# Designing a nanobody against succinate dehydrogenase assembly factor 2

The target is succinate dehydrogenase assembly factor 2 from an uncultured Litoreibacter species: MREEPRHDEPRETRVRRLKLRSMRRGIKEMDLILGGFAAAGLDGLSDADLALYDEMLSENDHDMYAWASGQAAAPDRFAALMAHVVATGGALKR

The starting nanobody, numbered sequentially along its chain: EVQLVESGGGVVQPGGSLRLSCVASRIILSDYLMAWYRQTPGNQRDWLATINSVGIGAYADSVKGRFTVSRDNAKNTVYLQMNSLRPEDTALYYCRDSLGSYWGQGTLVTVSS

Modelled complex:
């Protein structure tokens, strides 16, 4: 039986896990965008925004790339976070 | 219910400055990434800037160098300092927290000679 992830995960452990997940994406463009942001940017997010980031990383990589590149609008709940990630990550502008 | 109220809009000359304020009720703004947007008639809302919980700002290319986002957590307020204003900056300006579902009324900025 696989144990479900717990939402009461300590912040330090969550940040380490999210850094790894950010660098291990299904497409190279998302590795660059998310990995670039996560290297220094996760520590600036509150616990609420870390939880939002965690939720966003569960989305399909092709969908997230469409949002990050401006090909499609991000869902409202992710829109501000994705804009921040792209702007501070700096790896992909187009 | 959560309310975000934008203020500080007005009429200014090209090259002028304004500071917009975003004050919240029922949430502590320091717990969220905060964002500024603007909208002109007939267009979608454009993202302008974000500020994270520790005060790191990020900006759209169109406003980088002219606009500065900041926060005063003691006043539960986020600011957008707008310098070197241009006629194309004329718009209705909105703030939003990262988890928000609603748009407020906004504050109108008009840049005209």
């Amino acid at each position: 039986m696989r144990e479900e992830p717990r939402h009461d995960e300590p912040r330090e452990t969550r940040v380490r896990r999210l850094k790894l997940r950010s660098m291990r994406r299904g497409i190279k463009e998302m590795d660059l965008i998310l990995g670039g942001f996560a290297a220094a940017g996760l520590d600036g997010l509150s616990d609420a925004d870390l939880a939002l980031y965690d939720e966003m990383l569960s989305e399909n990589d092709h969908d997230m790339y469409a949002w990050a590149s401006g090909q499609a609008a991000a869902p409202d709940r992710f829109a501000a976070l994705m804009a921040h990630v792209v702007a501070t990550g700096g790896a992909l502008k187009r | 219910e959560v309310q975000l109220v934008e203020s500080g809009g007005g009429v200014v000359q090209p090259g002028g400055s304004l500071r917009l304020s975003c004050v919240a009720s029922r949430i502590i703004l320091s717990d969220y990434l905060m964002a500024w947007y603007r909208q002109t008639p007939g267009n979608q809302r454009d993202w302008l800037a974000t500020i994270n919980s520790v005060g790191i700002g990020a900006y759209a290319d169109s406003v980088k160098g002219r606009f500065t986002v900041s926060r005063d957590n003691a006043k539960n307020t986020v600011y957008l300092q707008m310098n070197s204003l241009r006629p194309e900056d004329t718009a209705l300006y909105y703030c939003r927290d990262s988890l928000g579902s609603y748009w407020g009324q906004g504050t109108l900025v008009t840049v005209s000679s």

All structures and binding effects here are computed predictions, not laboratory measurements.

## CDR2 and the surface around G44 and H84

The first candidate makes two mutations in CDR2, N52S+S53A, and predicted binding stays about the same. In the starting design, N52 rests against the target's G44, and S53 forms a backbone-to-backbone hydrogen bond with that same loop residue. The new serine and alanine only graze the target, so those contacts seem dispensable in this setting. The starting design remains the parent sequence, the best so far, on which each candidate is built and against which it is compared.

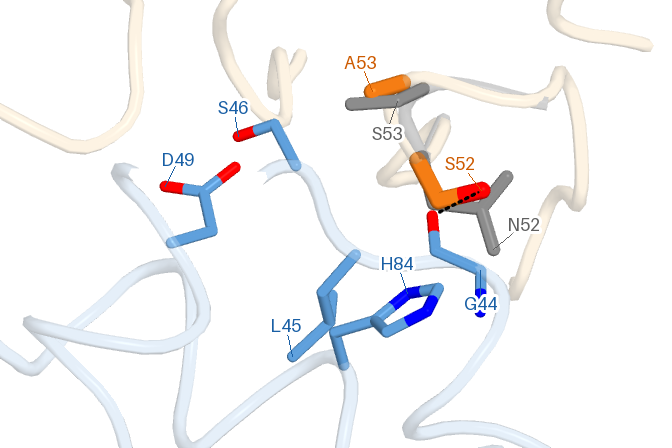
N52S+S53A near target G44, S46 and H84, with old side chains in gray, new ones in orange and target residues in blue. Dashes in these pictures mark polar contacts in a single prediction; the text goes by what most predictions agree on, which may be fewer bonds.

N52G+V54I is a far poorer predicted binder. Both original CDR2 residues lean on the target's G44, whereas the mutant cannot be placed on the target with confidence. Glycine may loosen the loop, or isoleucine may crowd it, and the pair cannot tell us which.

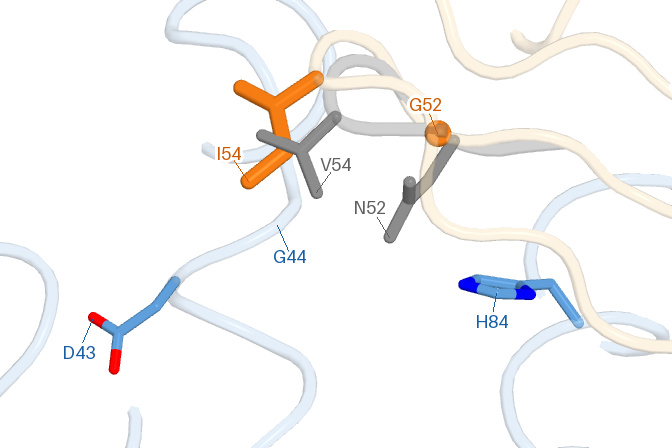
N52G+V54I beside target D43, G44 and H84.

L33F+R96L, spanning CDR1 and CDR3, is computed to be strongly unfavorable. In the parent, L33 hydrogen-bonds through its backbone to the target's D49 and lays its side chain against target A80 and H84, while R96 just brushes target D76. No reliable complex emerges for the mutant. A rigid ring may fit badly where leucine sat, though removing a positive charge near an aspartate could also matter.

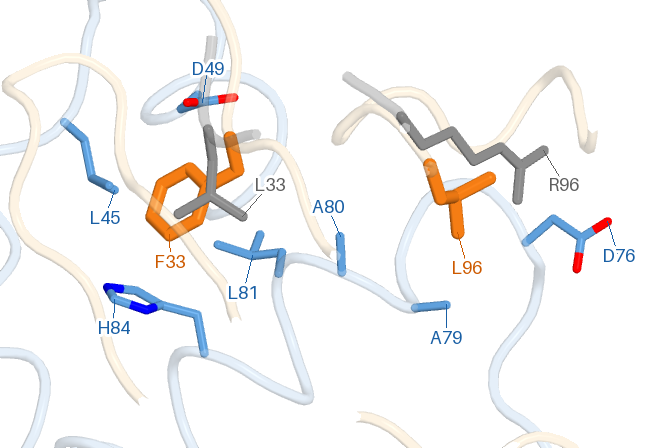
L33F+R96L with target D49, D76, A80 and H84.

Back in CDR2, T50Y+S53I is predicted to weaken binding sharply. T50 both touches and hydrogen-bonds to the target's H84, a double role suited to its small, hydroxyl-bearing side chain, and S53 has its backbone bond to target G44. With both residues enlarged, the binding arrangement becomes uncertain. Crowding at either site is plausible.

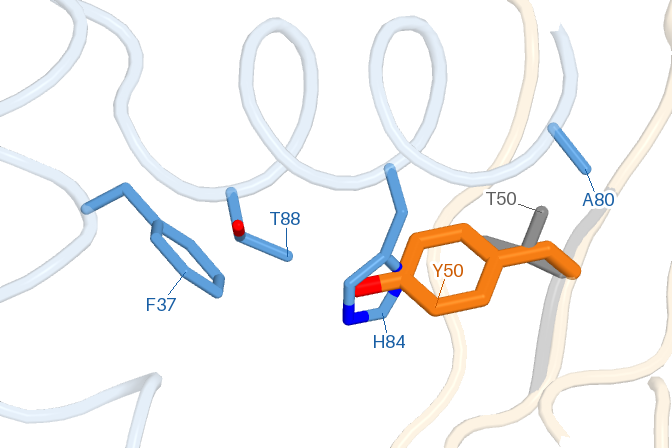
T50Y laid onto the earlier design's pose, near target F37, A80, H84 and T88.

N52S+G57P leaves predicted binding essentially unchanged. Serine again makes only glancing contact with target G44 and H84, and proline brushes H84 from a CDR2 position that had no steady partner. Elsewhere, the nanobody's S53 loses its bond to G44 and its L99 comes away from target L52. The contacts do not explain why these losses cost so little, and the parent sequence stays as it is.

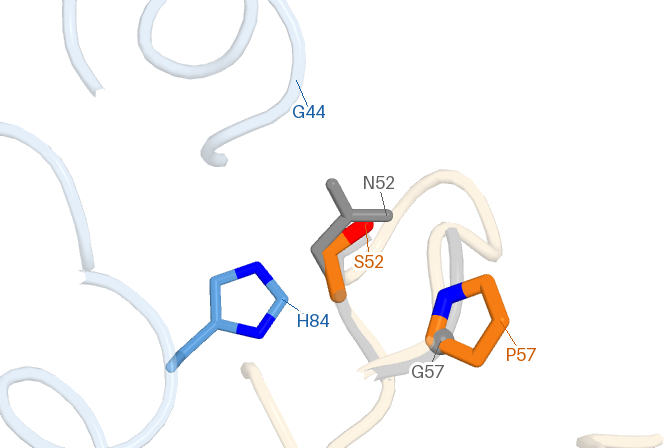
N52S+G57P beside target G44 and H84.

## CDR3, CDR1 and the helix carrying D49

The CDR3 mutation S98F underperforms badly in silico. Serine hydrogen-bonds to the target's D49, and with phenylalanine in its place no convincing complex is found. The ring has no hydroxyl to offer a carboxylate and needs much more room, so this site probably prefers something small and polar.

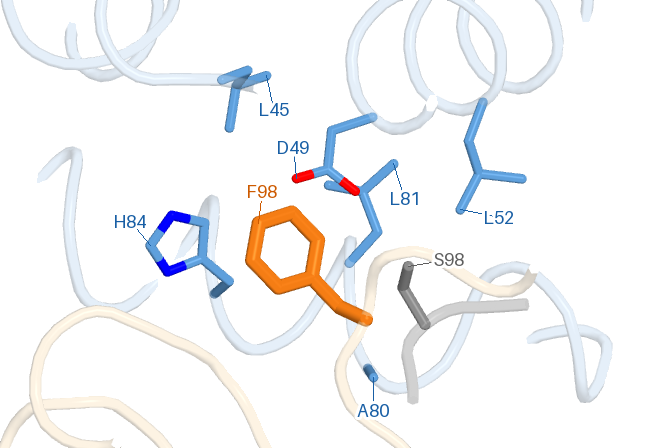
S98F among target D49, L52, A80 and H84.

One position along, L99R is predicted to strengthen binding. Leucine made a hydrophobic contact with the target's L52, while arginine hydrogen-bonds to the backbone of target A48. A long, flexible side chain with a polar tip may suit this part of the helix better than a purely greasy one. L99R is carried forward into the parent sequence.

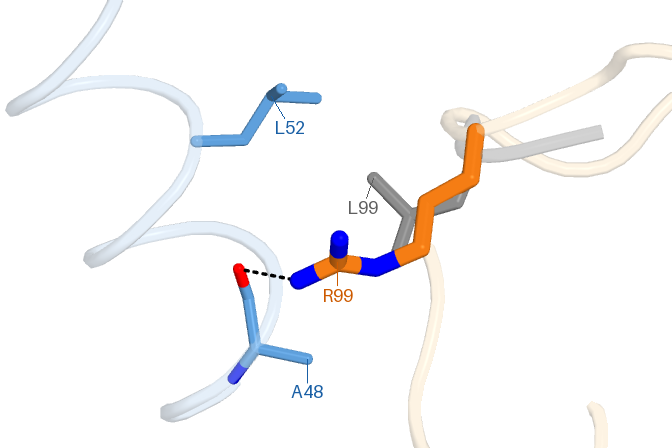
L99R next to target A48 and L52.

D31S+S53Q is computed to be highly unfavorable. In CDR1, serine keeps the backbone hydrogen bond that D31 made to target S46. In CDR2, glutamine gives up the backbone bond to target G44, settling against target L45 and S46 and hydrogen-bonding to S46 and D49. The nanobody's R99 even gains a salt bridge to target E55. These contacts do not account for the drop, a reminder that a busier interface need not be a better one.

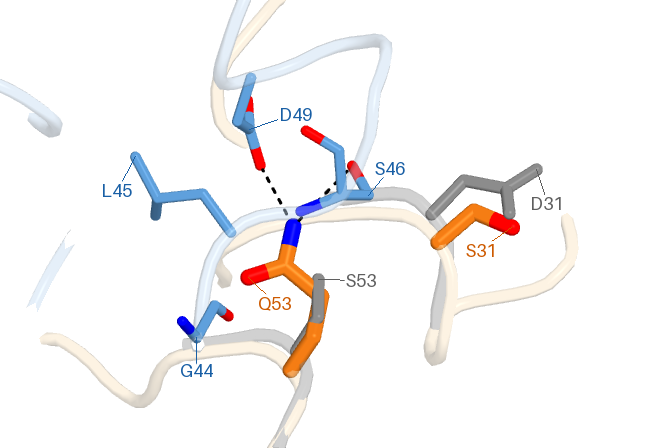
D31S+S53Q along target G44, L45, S46 and D49.

With L33V+Y59F, the nanobody becomes a poorer predicted binder. Valine preserves the backbone bond to target D49 and the contact with H84, but no longer reaches A80. In CDR2, Y59 had grazed target A87, and phenylalanine has no steady contact. The nanobody's N52 and A58 newly meet target H84 and A87, respectively, without rescuing the result. Leucine's extra reach may matter, although the lost tyrosine hydroxyl cannot be ruled out.

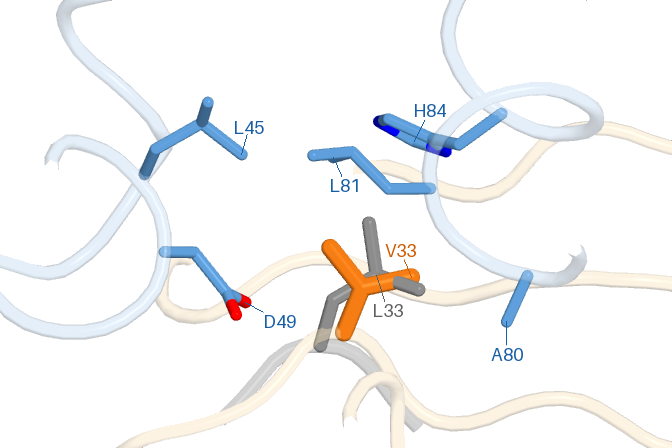
L33V among target D49, A80 and H84.

I28A makes no appreciable difference in silico. Neither isoleucine nor alanine at this CDR1 position has a lasting contact with the target, which probably explains the tolerance. The parent sequence keeps its isoleucine.

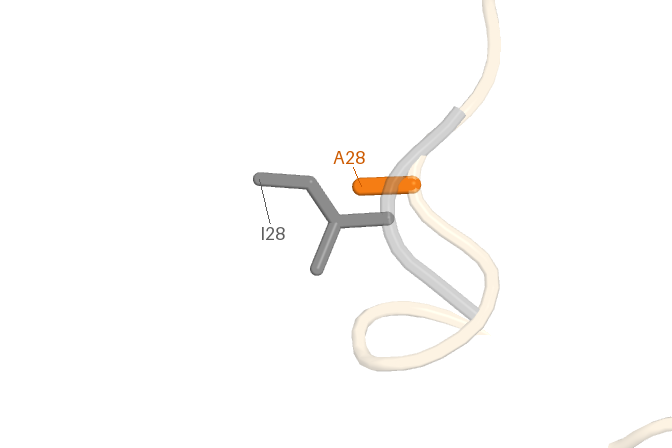
I28A, with no target residue close enough to be drawn.

A35W+S98I is predicted to weaken binding severely. A35, at the end of CDR1, lies just within reach of target A80, and S98 supplies its hydrogen bond to target D49. The mutant has no dependable placement on the target. Isoleucine, like phenylalanine earlier, removes the hydroxyl at position 98, but fitting tryptophan into an alanine's space could be just as disruptive.

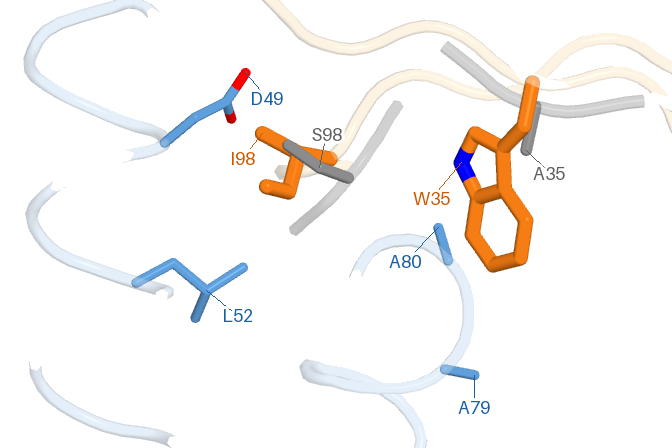
A35W+S98I near target D49, L52, A79 and A80.

## The loops facing G44 and D76

V54G+G100L is a much poorer predicted binder. Without its side chain, CDR2 position 54 scarcely meets target G44, and neighboring S53 loses its backbone bond there. In CDR3, G100 had skimmed target D76, while leucine finds no steady partner. Both loops loosen their hold, so neither mutation can take the blame alone.

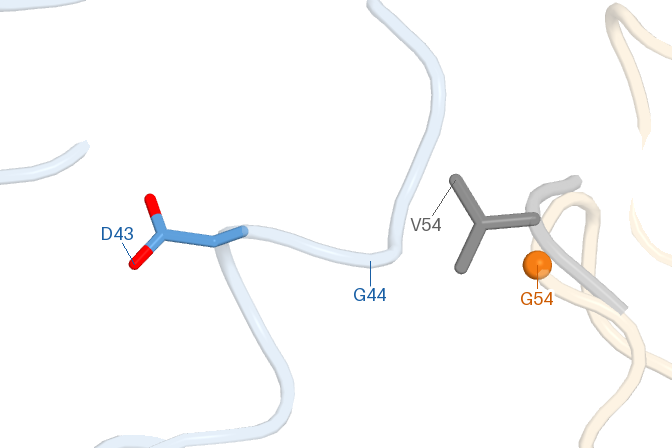
V54G beside target D43 and G44.

On its own, S53G is computed to be unfavorable. The backbone bond to target G44 survives, so the contacts offer no direct explanation. Since alanine was tolerated here alongside N52S, the hydroxyl seems less likely to be the issue than the extra flexibility glycine gives the loop.

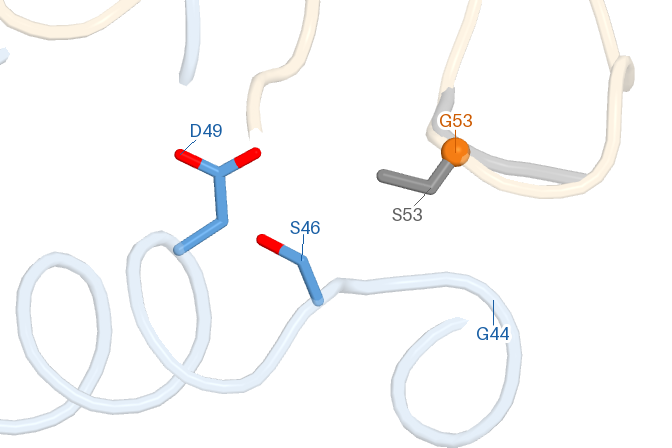
S53G near target G44, S46 and D49.

G100S also underperforms in silico. Glycine's faint contact with target D76 disappears, and serine forms nothing steady in return. Both candidates that put a side chain here fare worse, suggesting that CDR3 needs glycine's compactness or backbone freedom at this point.

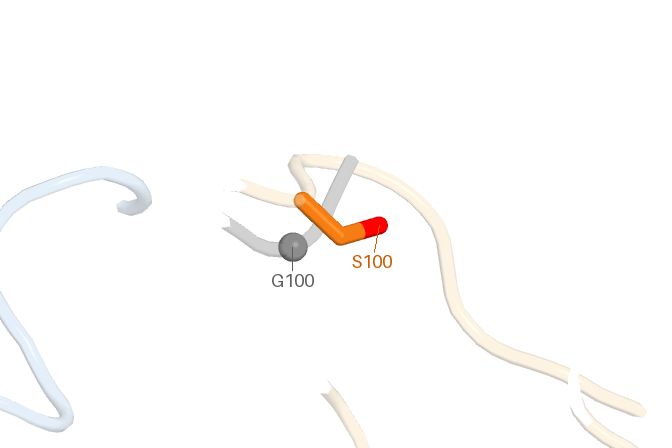
G100S, with no target residue within drawing range.

N52P+S101G outperforms the parent sequence in silico. Proline shifts the contact at position 52 from target G44 to H84, and nearby V54 gains a backbone-to-backbone bond with G44. In CDR3, where S101 had no steady contact, glycine hydrogen-bonds through its backbone to target D76, and the nanobody's R96 now forms a salt bridge with that aspartate. Proline may steady one loop while glycine lets the other bend closer, but the credit cannot be divided. Both mutations join L99R in the parent sequence.

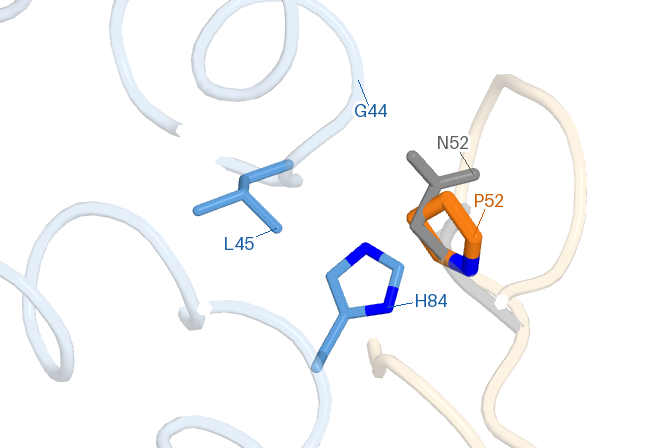
N52P beside target G44, L45 and H84.

## Side chains against H84

P52H is computed to be very unfavorable. Proline sits snugly against target H84, whereas the histidine variant yields no trustworthy complex. Serine and asparagine were both workable at this position, so the trouble may be histidine's larger ring as well as the loss of proline's rigidity.

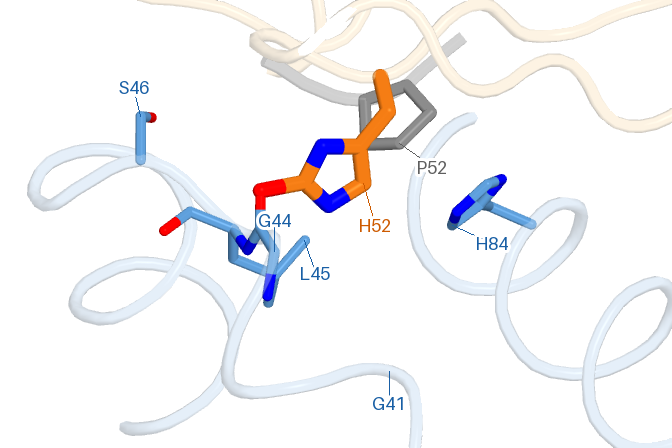
P52H among target G44, L45, S46 and H84.

L33Y is predicted to weaken binding drastically. Leucine's fit against target A80 and H84, with its backbone bond to D49, gives way to a complex that cannot be modelled with confidence. This single mutation echoes the earlier candidate containing L33F and suggests that the space cannot take an aromatic ring. The parent sequence keeps L33.

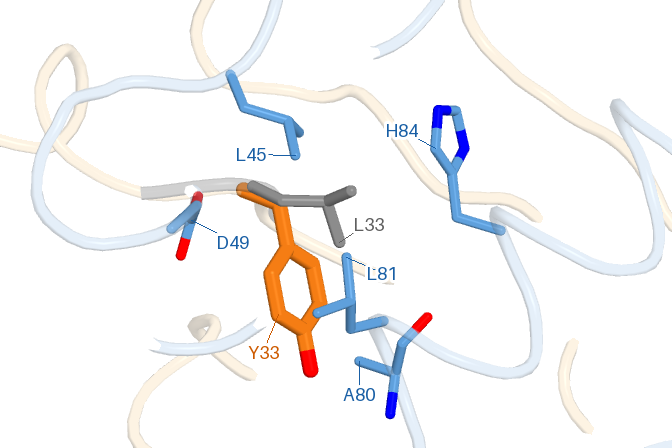
L33Y laid onto the earlier design's pose, among target L45, D49, A80, L81 and H84.

## What this target wants

The best design overall carries N52P+L99R+S101G. It is a far better predicted binder than the starting nanobody, and its interface is modelled with confidence.

Its sequence is: EVQLVESGGGVVQPGGSLRLSCVASRIILSDYLMAWYRQTPGNQRDWLATIPSVGIGAYADSVKGRFTVSRDNAKNTVYLQMNSLRPEDTALYYCRDSRGGYWGQGTLVTVSS

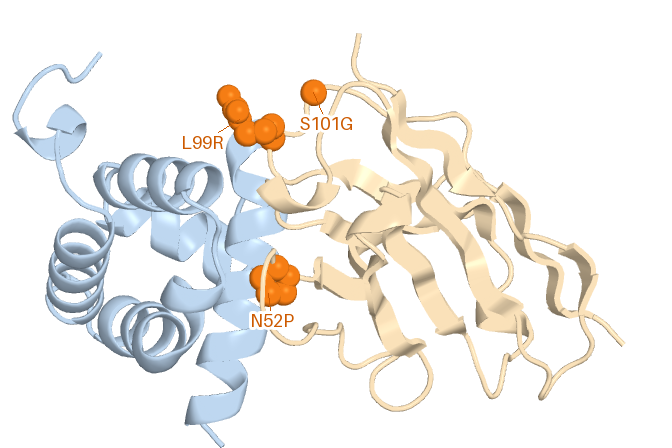
The whole final complex, with the target in pale blue, the nanobody in pale orange and side chains that differ from the start as orange spheres.

On the helix carrying target A80 and H84, the predictions favor closely fitted side chains: leucine at nanobody position 33, a small hydrogen-bonding threonine at 50 and a compact proline at 52. Framework W47 covers target A83 and A87, though it was never varied.

At the target's G44 to S46 loop, backbone hydrogen bonds from nanobody D31, S53 and V54 carry the interface. The predictions favor a small residue other than glycine at 53 and keeping valine at 54, although 54 was only changed in pairs.

The target's aspartates call for polar partners. D49 bonds with the nanobody's S98 and the backbone of L33, while D76 pairs with R96 and the backbone of G101. The predictions favor glycine at 100 and, in combination with P52, at 101. They also prefer arginine to leucine at 99, although its bond to target A48 is not among the final model's main contacts.

The main thing to avoid is bulk in the middle of the interface. Aromatic rings at nanobody positions 33, 52 and 98 are each computed to be strongly unfavorable on their own, and large residues at 35, 50 and 53 appear only in pairs that are much poorer predicted binders.